The target was a cupin domain-containing protein from an unclassified Streptomyces.

Target sequence: MEAYEHHFEPGRGERGWFEHPGEDFLYVLEGEILLEVEGEEPLALRAGQSAHHRGEVPHRCRLGGPDGARTLLVIAGS

Starting nanobody, numbered sequentially along the chain: QVQLVESGGGSVQAGGSLRLSCAASGYPSSNIILGWFRQAPGKEREGVAALSTTSRFTYYADSVKGRFTVSLDNAKNTVYLQMNSLKPEDTALYYCAANQRDHFLEDLDYPLPYWGQGTQVTVSA

Structure prediction before any mutation:
Amino acid sequence: MEAYEHHFEPGRGERGWFEHPGEDFLYVLEGEILLEVEGEEPLALRAGQSAHHRGEVPHRCRLGGPDGARTLLVIAGS
Amino acid sequence: QVQLVESGGGSVQAGGSLRLSCAASGYPSSNIILGWFRQAPGKEREGVAALSTTSRFTYYADSVKGRFTVSLDNAKNTVYLQMNSLKPEDTALYYCAANQRDHFLEDLDYPLPYWGQGTQVTVSA
């Protein structure tokens, strides 16, 4: 099990896509993010909200608002 | 000391393929991210593809997803970048780089501690 704190800054643009074995639990610590999972509608998440998705499906996060954001990502399983 | 040595660059026509290799030695940790970056003339350096050595985490930039594949041969301490369906826009100096996992994807603007010398890829129309 791995845990990451991820920081998002305004003006950084979109990144590429991530894939990995296991499942993701994403929790927003501050700000708003837009969770993109290939084949699904983008999901806006604000501070205190969370999402859970399979890691093997291409996914990424980007800023959903004008300010920065911080997230906790927990990856479980393989 | 860490050494990263790229090879496999060259010239190819659009639609062709190349495979880059990065031989890695002397890295201080078993939990690192190995990746490929590129810089075209007049452009900023960008991340292309990466993987982690322990969690099998992979990353691909939008511009190469579906065309490029990153892989690792642990027995040879070598990371590969298979580049298919090459386009003139892929012309760049390609670098192999390594970082501790917690900094790689968020710290692209910071100096990374371990870089190769680069290998040129040129794709003609």
């Amino acid at each position: 099990m791995e845990a990451y704190e991820h920081h998002f800054e305004p003006g950084r643009g979109e990144r590429g896509w991530f894939e990995h074995p296991g499942e993701d639990f994403l929790y927003v610590l501050e700000g708003e993010i837009l969770l993109e999972v290939e084949g699904e509608e983008p999901l806006a998440l604000r501070a205190g909200q969370s999402a859970h998705h399979r890691g093997e499906v291409p996914h990424r996060c980007r800023l959903g608002g004008p300010d920065g954001a911080r997230t906790l990502l927990v990856i479980a399983g393989s | 000391q860490v050494q990263l040595v790229e090879s496999g660059g060259g010239s190819v026509q659009a639609g062709g393929s190349l495979r880059l290799s990065c031989a890695a030695s002397g890295y201080p940790s078993s939990n690192i991210i190995l990746g490929w970056f590129r810089q075209a003339p007049g452009k900023e350096r960008e991340g292309v593809a990466a993987l982690s050595t322990t969690s099998r985490f992979t990353y691909y930039a939008d511009s190469v997803k579906g065309r490029f594949t990153v892989s690792l041969d642990n027995a040879k301490n070598t990371v590969y970048l298979q580049m298919n369906s090459l386009k003139p826009e892929d012309t760049a100096l390609y670098y192999c780089a390594a970082n501790q996992r917690d900094h790689f994807l968020e710290d692209l603007d910071y100096p990374l501690p371990y870089w190769g010398q680069g290998t040129q890829v040129t794709v003609s129309a």

Every structure and binding outcome here is a computed prediction, not a measurement.

## Candidate 1

Our model suggested that S55->Y and F57->L in the binder's CDR2, with D109->S in CDR3, did not appreciably affect recognition of the target. Neither this candidate nor the starting design could be placed on the target with confidence, so contacts could not explain the result. The starting design remained the running best.

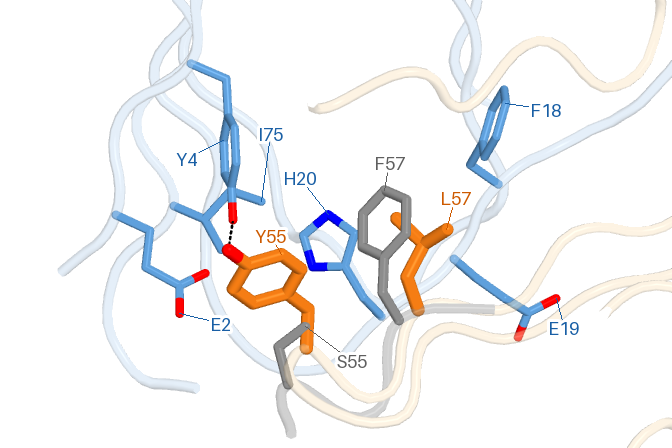
The F57->L and S55->Y swaps, with old side chains in gray, new ones in orange, and target residues E2, Y4, F18, E19, H20 and I75 in blue. Only one of the repeated predictions is pictured each time, with dashes for its possible hydrogen bonds; the text goes by what most predictions agree on, which may be fewer bonds.

## Candidate 2

The thing to know about Y59->H in CDR2 and L105->F in CDR3 is that together they weakened the predicted interaction. One swap made an aromatic ring smaller and more polar, while the other added a ring. With the pose still uncertain, neither could be singled out, and both were dropped.

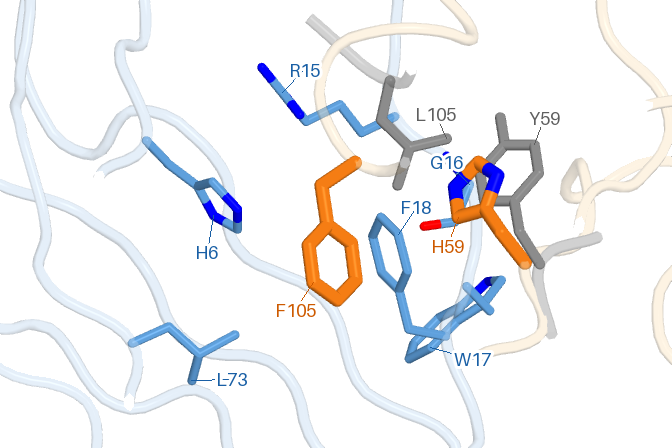
The Y59->H and L105->F swaps with target residues H6, R15, G16, W17, F18 and L73.

## Candidate 3

With R56->G in CDR2 and E106->S in CDR3 in place, predicted binding stayed about level. The binder gave up a positive and a negative side chain at no apparent net cost, though there was no reliable pose to show what either had touched. The running best did not change.

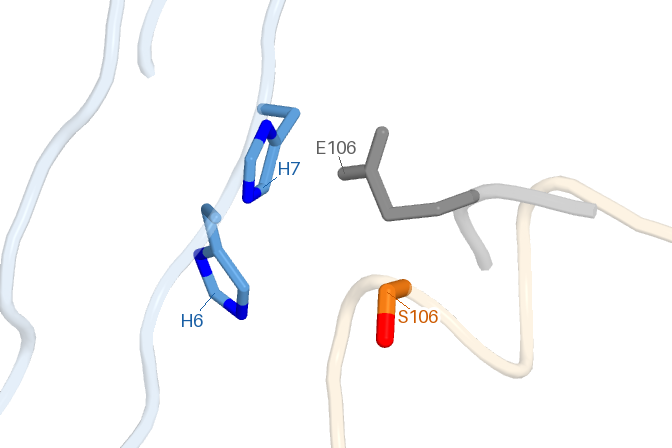
The E106->S swap with target residues H6 and H7.

## Candidate 4

Modeled engagement of the target by the variant carrying F57->Y and Y59->R in CDR2 and R101->S in CDR3 waned. These swaps added a hydroxyl at position 57, traded a ring for a positive charge at 59 and removed a charge at 101. No dependable contacts explained the loss, and none of the swaps was kept.

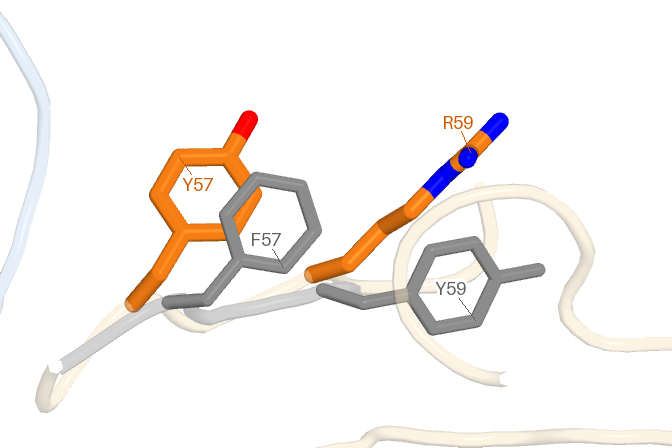
The F57->Y and Y59->R swaps, with the old binder laid onto the new pose and no target residue close enough to draw.

## Candidate 5

Our model suggested that R56->Q and F57->Q left recognition of the target much as it was. Neutral, polar glutamines replaced a charge and a ring in CDR2, hinting that the starting design leaned little on either, although its placement remained unresolved. The swaps were not carried forward.

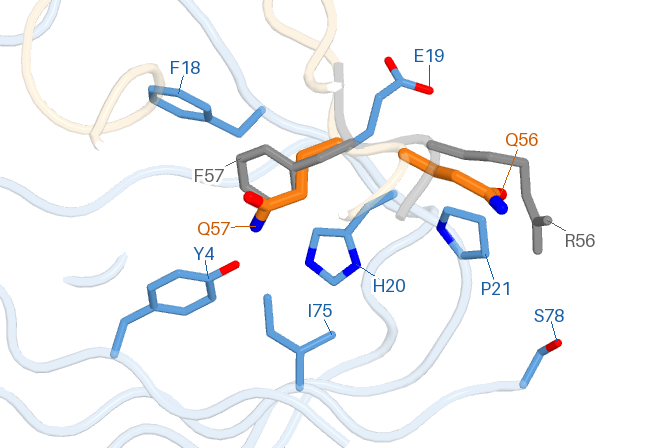
The R56->Q and F57->Q swaps with target residues including Y4, F18, H20, P21 and I75.

## Candidate 6

The point about R101->H and E106->D is that they left the predicted interaction essentially alone. In CDR3, the first largely removed a positive charge and the second shortened an acidic side chain. Their contacts could not be assigned, and the starting design stayed the running best.

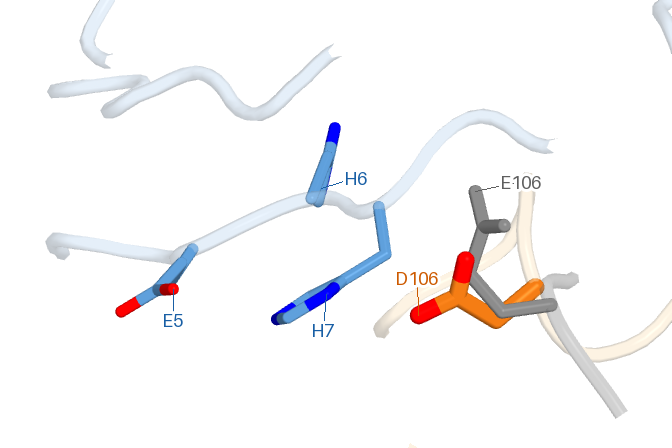
The E106->D swap with target residues E5, H6 and H7.

## Candidate 7

With S55->G and Y59->V in CDR2, predicted binding fell. Glycine makes a loop more flexible, and valine offers much less packing surface than tyrosine. Either might have mattered, but without a settled pose that was conjecture. Both swaps were discarded.

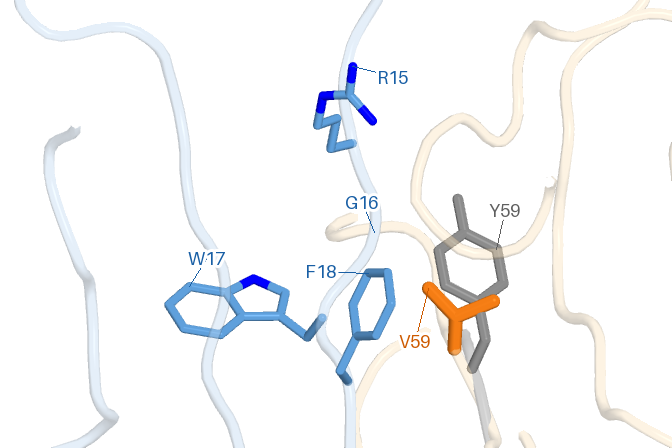
The Y59->V swap with target residues R15, G16, W17 and F18.

## Candidate 8

Computed engagement by the S55->I, Y59->M and R101->M variant declined. All three swaps put hydrophobic side chains in place of ones bearing polar groups, yet the greasier loops found no convincing position on the target. The running best was unchanged.

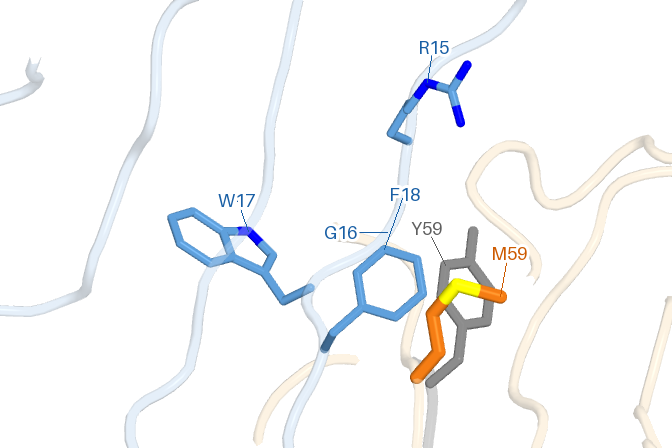
The Y59->M swap with target residues R15, G16, W17 and F18.

## Candidate 9

Our model suggested that S55->G and Y59->N, together with L108->Y in CDR3, hindered recognition of the target. Asparagine kept hydrogen-bonding ability at position 59 but lacked the ring, while position 108 gained one. The pose was again too uncertain to interpret, and the candidate was set aside.

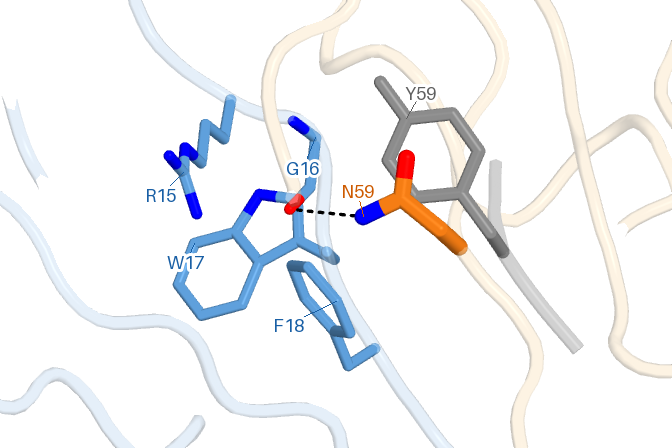
The Y59->N swap with target residues R15, G16, W17 and F18.

## Candidate 10

The thing to know about S55->E and Y59->L is that they weakened the predicted interaction, so the starting design remained the running best. Contacts offered no explanation, but a pattern had emerged: every candidate that replaced the binder's Y59 had fared worse, and every one that kept it had held level. This suggested that the tyrosine mattered, although it had never been swapped alone.

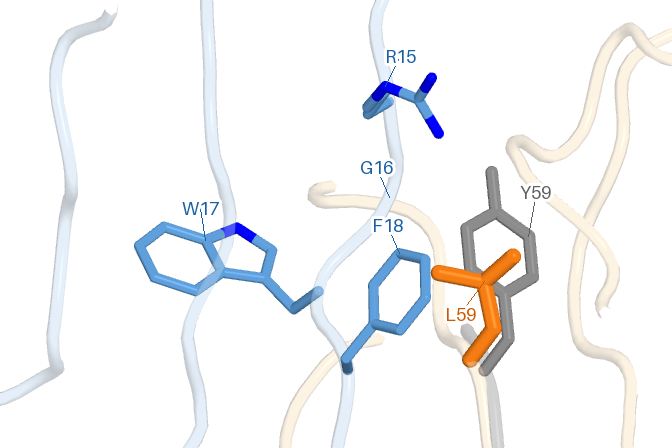
The Y59->L swap with target residues R15, G16, W17 and F18.

## Candidate 11

With T58->K in place in CDR2, predicted binding rose, and this candidate became the running best. For the first time the binder settled into a well-defined position, with the backbone of its K58 hydrogen-bonded to the backbone of E19, in a strand of the target.

Because the swap came alone, it earned the credit. The bond did not involve the lysine side chain, however, so it was no evidence of a charge pair with E19. Lysine may instead have helped CDR2 lie alongside the strand.

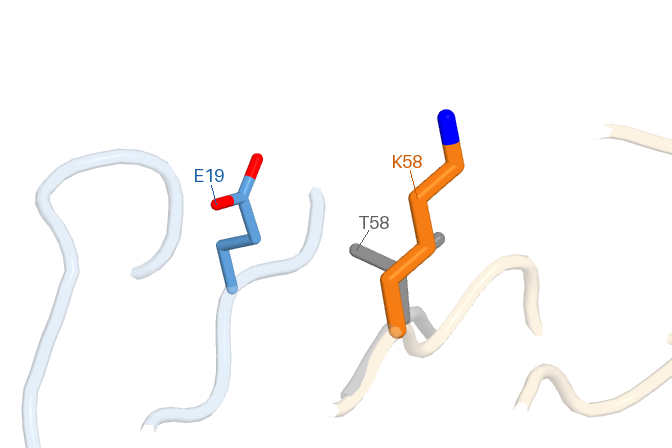
The T58->K swap with target residue E19.

## Candidate 12

Modeled engagement by the variant adding F57->H in CDR2 and Y110->K in CDR3 intensified, and both swaps joined K58 in the running best. The binder's F57 had rested against target H20 and I75. H57 kept the H20 contact, gave up I75 and formed a hydrogen bond to target E2.

Histidine offers a flat ring with polar nitrogens, which plausibly suited a packing site bordered by an acid. Position 110 made no lasting target contact before or after, so H57 seemed the likelier contributor, but the swaps were not tested separately.

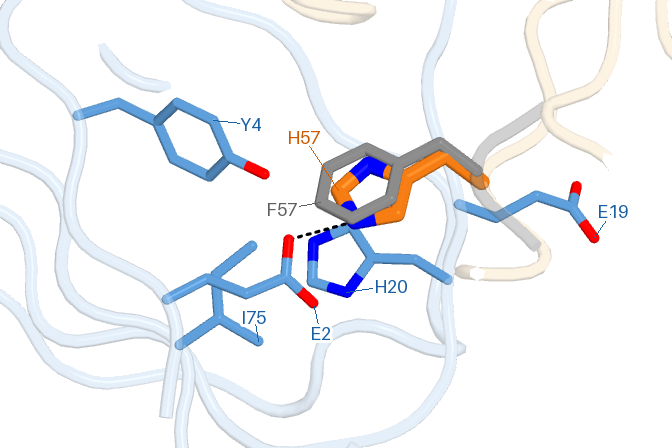
The F57->H swap with target residues E2, Y4, E19, H20 and I75.

## Candidate 13

Our model suggested that I33->V in CDR1 and S55->T in CDR2 enhanced recognition of the target, and both were carried forward. The binder's S55 had only grazed target E2 and P21, whereas T55 packed against E2. Threonine keeps serine's hydroxyl and adds a methyl group, which may have filled a small gap. Position 33 had no consistent contact with the target in either form, though an indirect effect on loop shape could not be excluded.

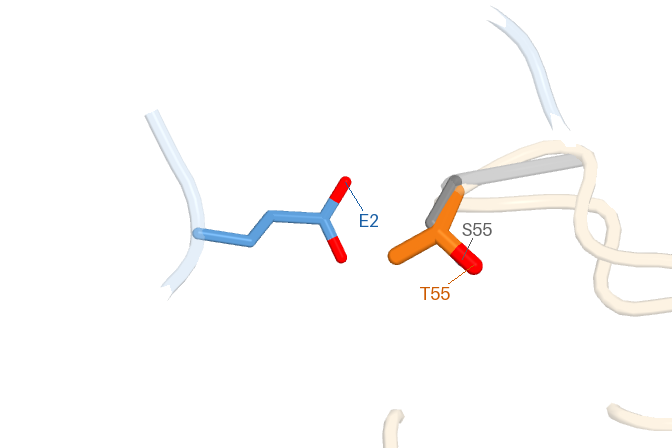
The S55->T swap with target residue E2.

## Candidate 14

What mattered about R56->N in CDR2, with R101->E and F104->D in CDR3, was that they strengthened the predicted interaction, giving a new running best. The binder's N56 lay against target P21 just as R56 had, and position 101 made no persistent contact either way. Position 104 changed partners: F104 had packed against target F18, while D104 hydrogen-bonded to target H6.

Unchanged binder residues gained contacts too. E106 now packed against target H6 and formed a salt bridge with target R15, and D62 settled against target W17. All three swaps made the binder more negative, which may have helped CDR3 approach the target's arginines, but no single swap could be credited.

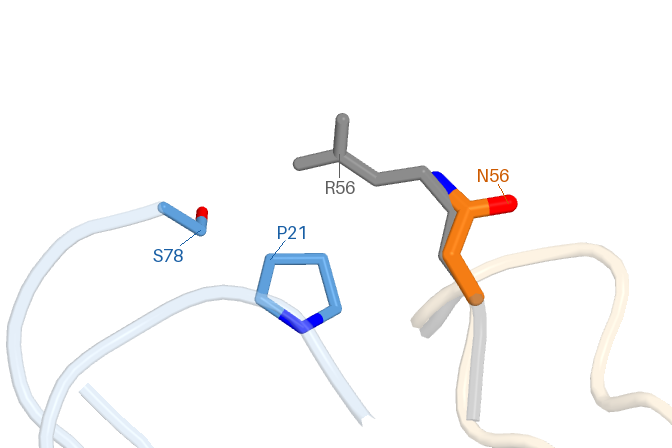
The R56->N swap with target residues P21 and S78.

## Candidate 15

With H57->G, D104->S and E106->S in place, predicted binding fell sharply, and the running best stood. H57 had hydrogen-bonded to target E2 and packed against target Y4 and H20, whereas glycine merely brushed target E19, H20 and P21. S104 touched target Y4 instead of bonding to H6. S106 lost the salt bridge to target R15 and kept only glancing contact with H6 and F18.

The losses spread, as binder T55, Y60 and D62 stopped packing against target E2, E19 and W17, respectively. Trimming side chains in both loops at once probably loosened the whole interface, though each swap's share was unknown.

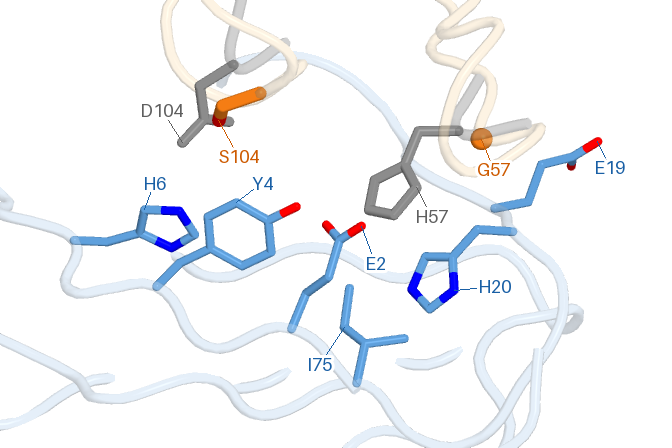
The H57->G and D104->S swaps with target residues E2, Y4, H6, E19, H20 and I75.

## Candidate 16

Predicted engagement of the target by the E106->L variant waned, and the swap was not kept. The binder's E106 had paired with target R15 while packing against H6 and F18. Leucine could not form that salt bridge and scarcely reached F18. The hydrogen bond from binder D104 to target H6 also disappeared, as did the packing of binder D62 against target W17.

This lone swap suggested that glutamate helped hold CDR3 in position. Serine and aspartate had been tolerated here in candidates 3 and 6, alongside other swaps, so its value probably depended on the binder already having a settled pose.

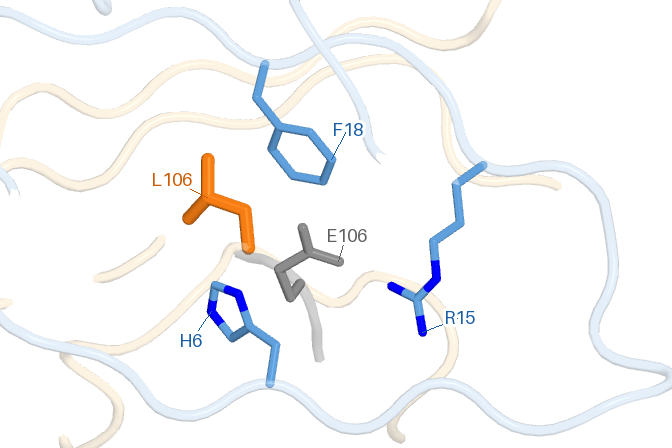
The E106->L swap with target residues H6, R15 and F18.

## The overall best and its lessons

Candidate 14 was the overall best, with a confidently modeled interface and far better predicted binding than the starting design. It carried I33->V, S55->T, R56->N, F57->H, T58->K, R101->E, F104->D and Y110->K.

Final sequence: QVQLVESGGGSVQAGGSLRLSCAASGYPSSNIVLGWFRQAPGKEREGVAALSTTTNHKYYADSVKGRFTVSLDNAKNTVYLQMNSLKPEDTALYYCAANQEDHDLEDLDKPLPYWGQGTQVTVSA

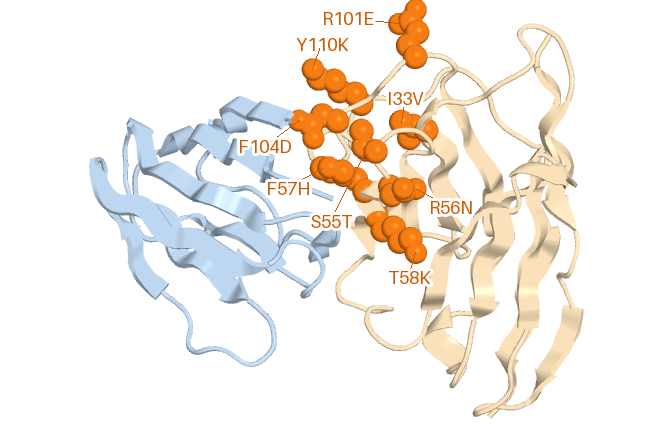
The whole final complex, with the target in pale blue, the binder in pale orange and the side chains that differ from the start as orange spheres.

The predictions favored a binder that lay along the target's W17 to E19 strand, with backbone hydrogen bonds from binder K58 to target E19 and from binder Y60 to target W17. Lysine was preferred to threonine at 58. Between those residues, Y59 packed against target G16 and F18, a plausible reason to keep a tyrosine there. Nearby, the favored designs had threonine at 55 against target E2, asparagine at 56 against target P21, and histidine at 57, a polar ring that bonded to target E2 while packing against Y4 and H20.

In CDR3, the predictions favored acidic side chains: D104 for target H6, E106 for target R15 and D109 for target R12, with hydrophobic L105 against target F18. Of these, only E106 was tested alone. The binder's framework also took part, with D62 and K65 both touching target W17 and forming salt bridges to target R60 and E38, respectively, though neither was varied.

The predictions disfavored every combination that replaced Y59. Once the pose had formed, they also disfavored trading the charge of E106 for leucine and, most strongly, cutting positions 57, 104 and 106 back to glycine and serine together.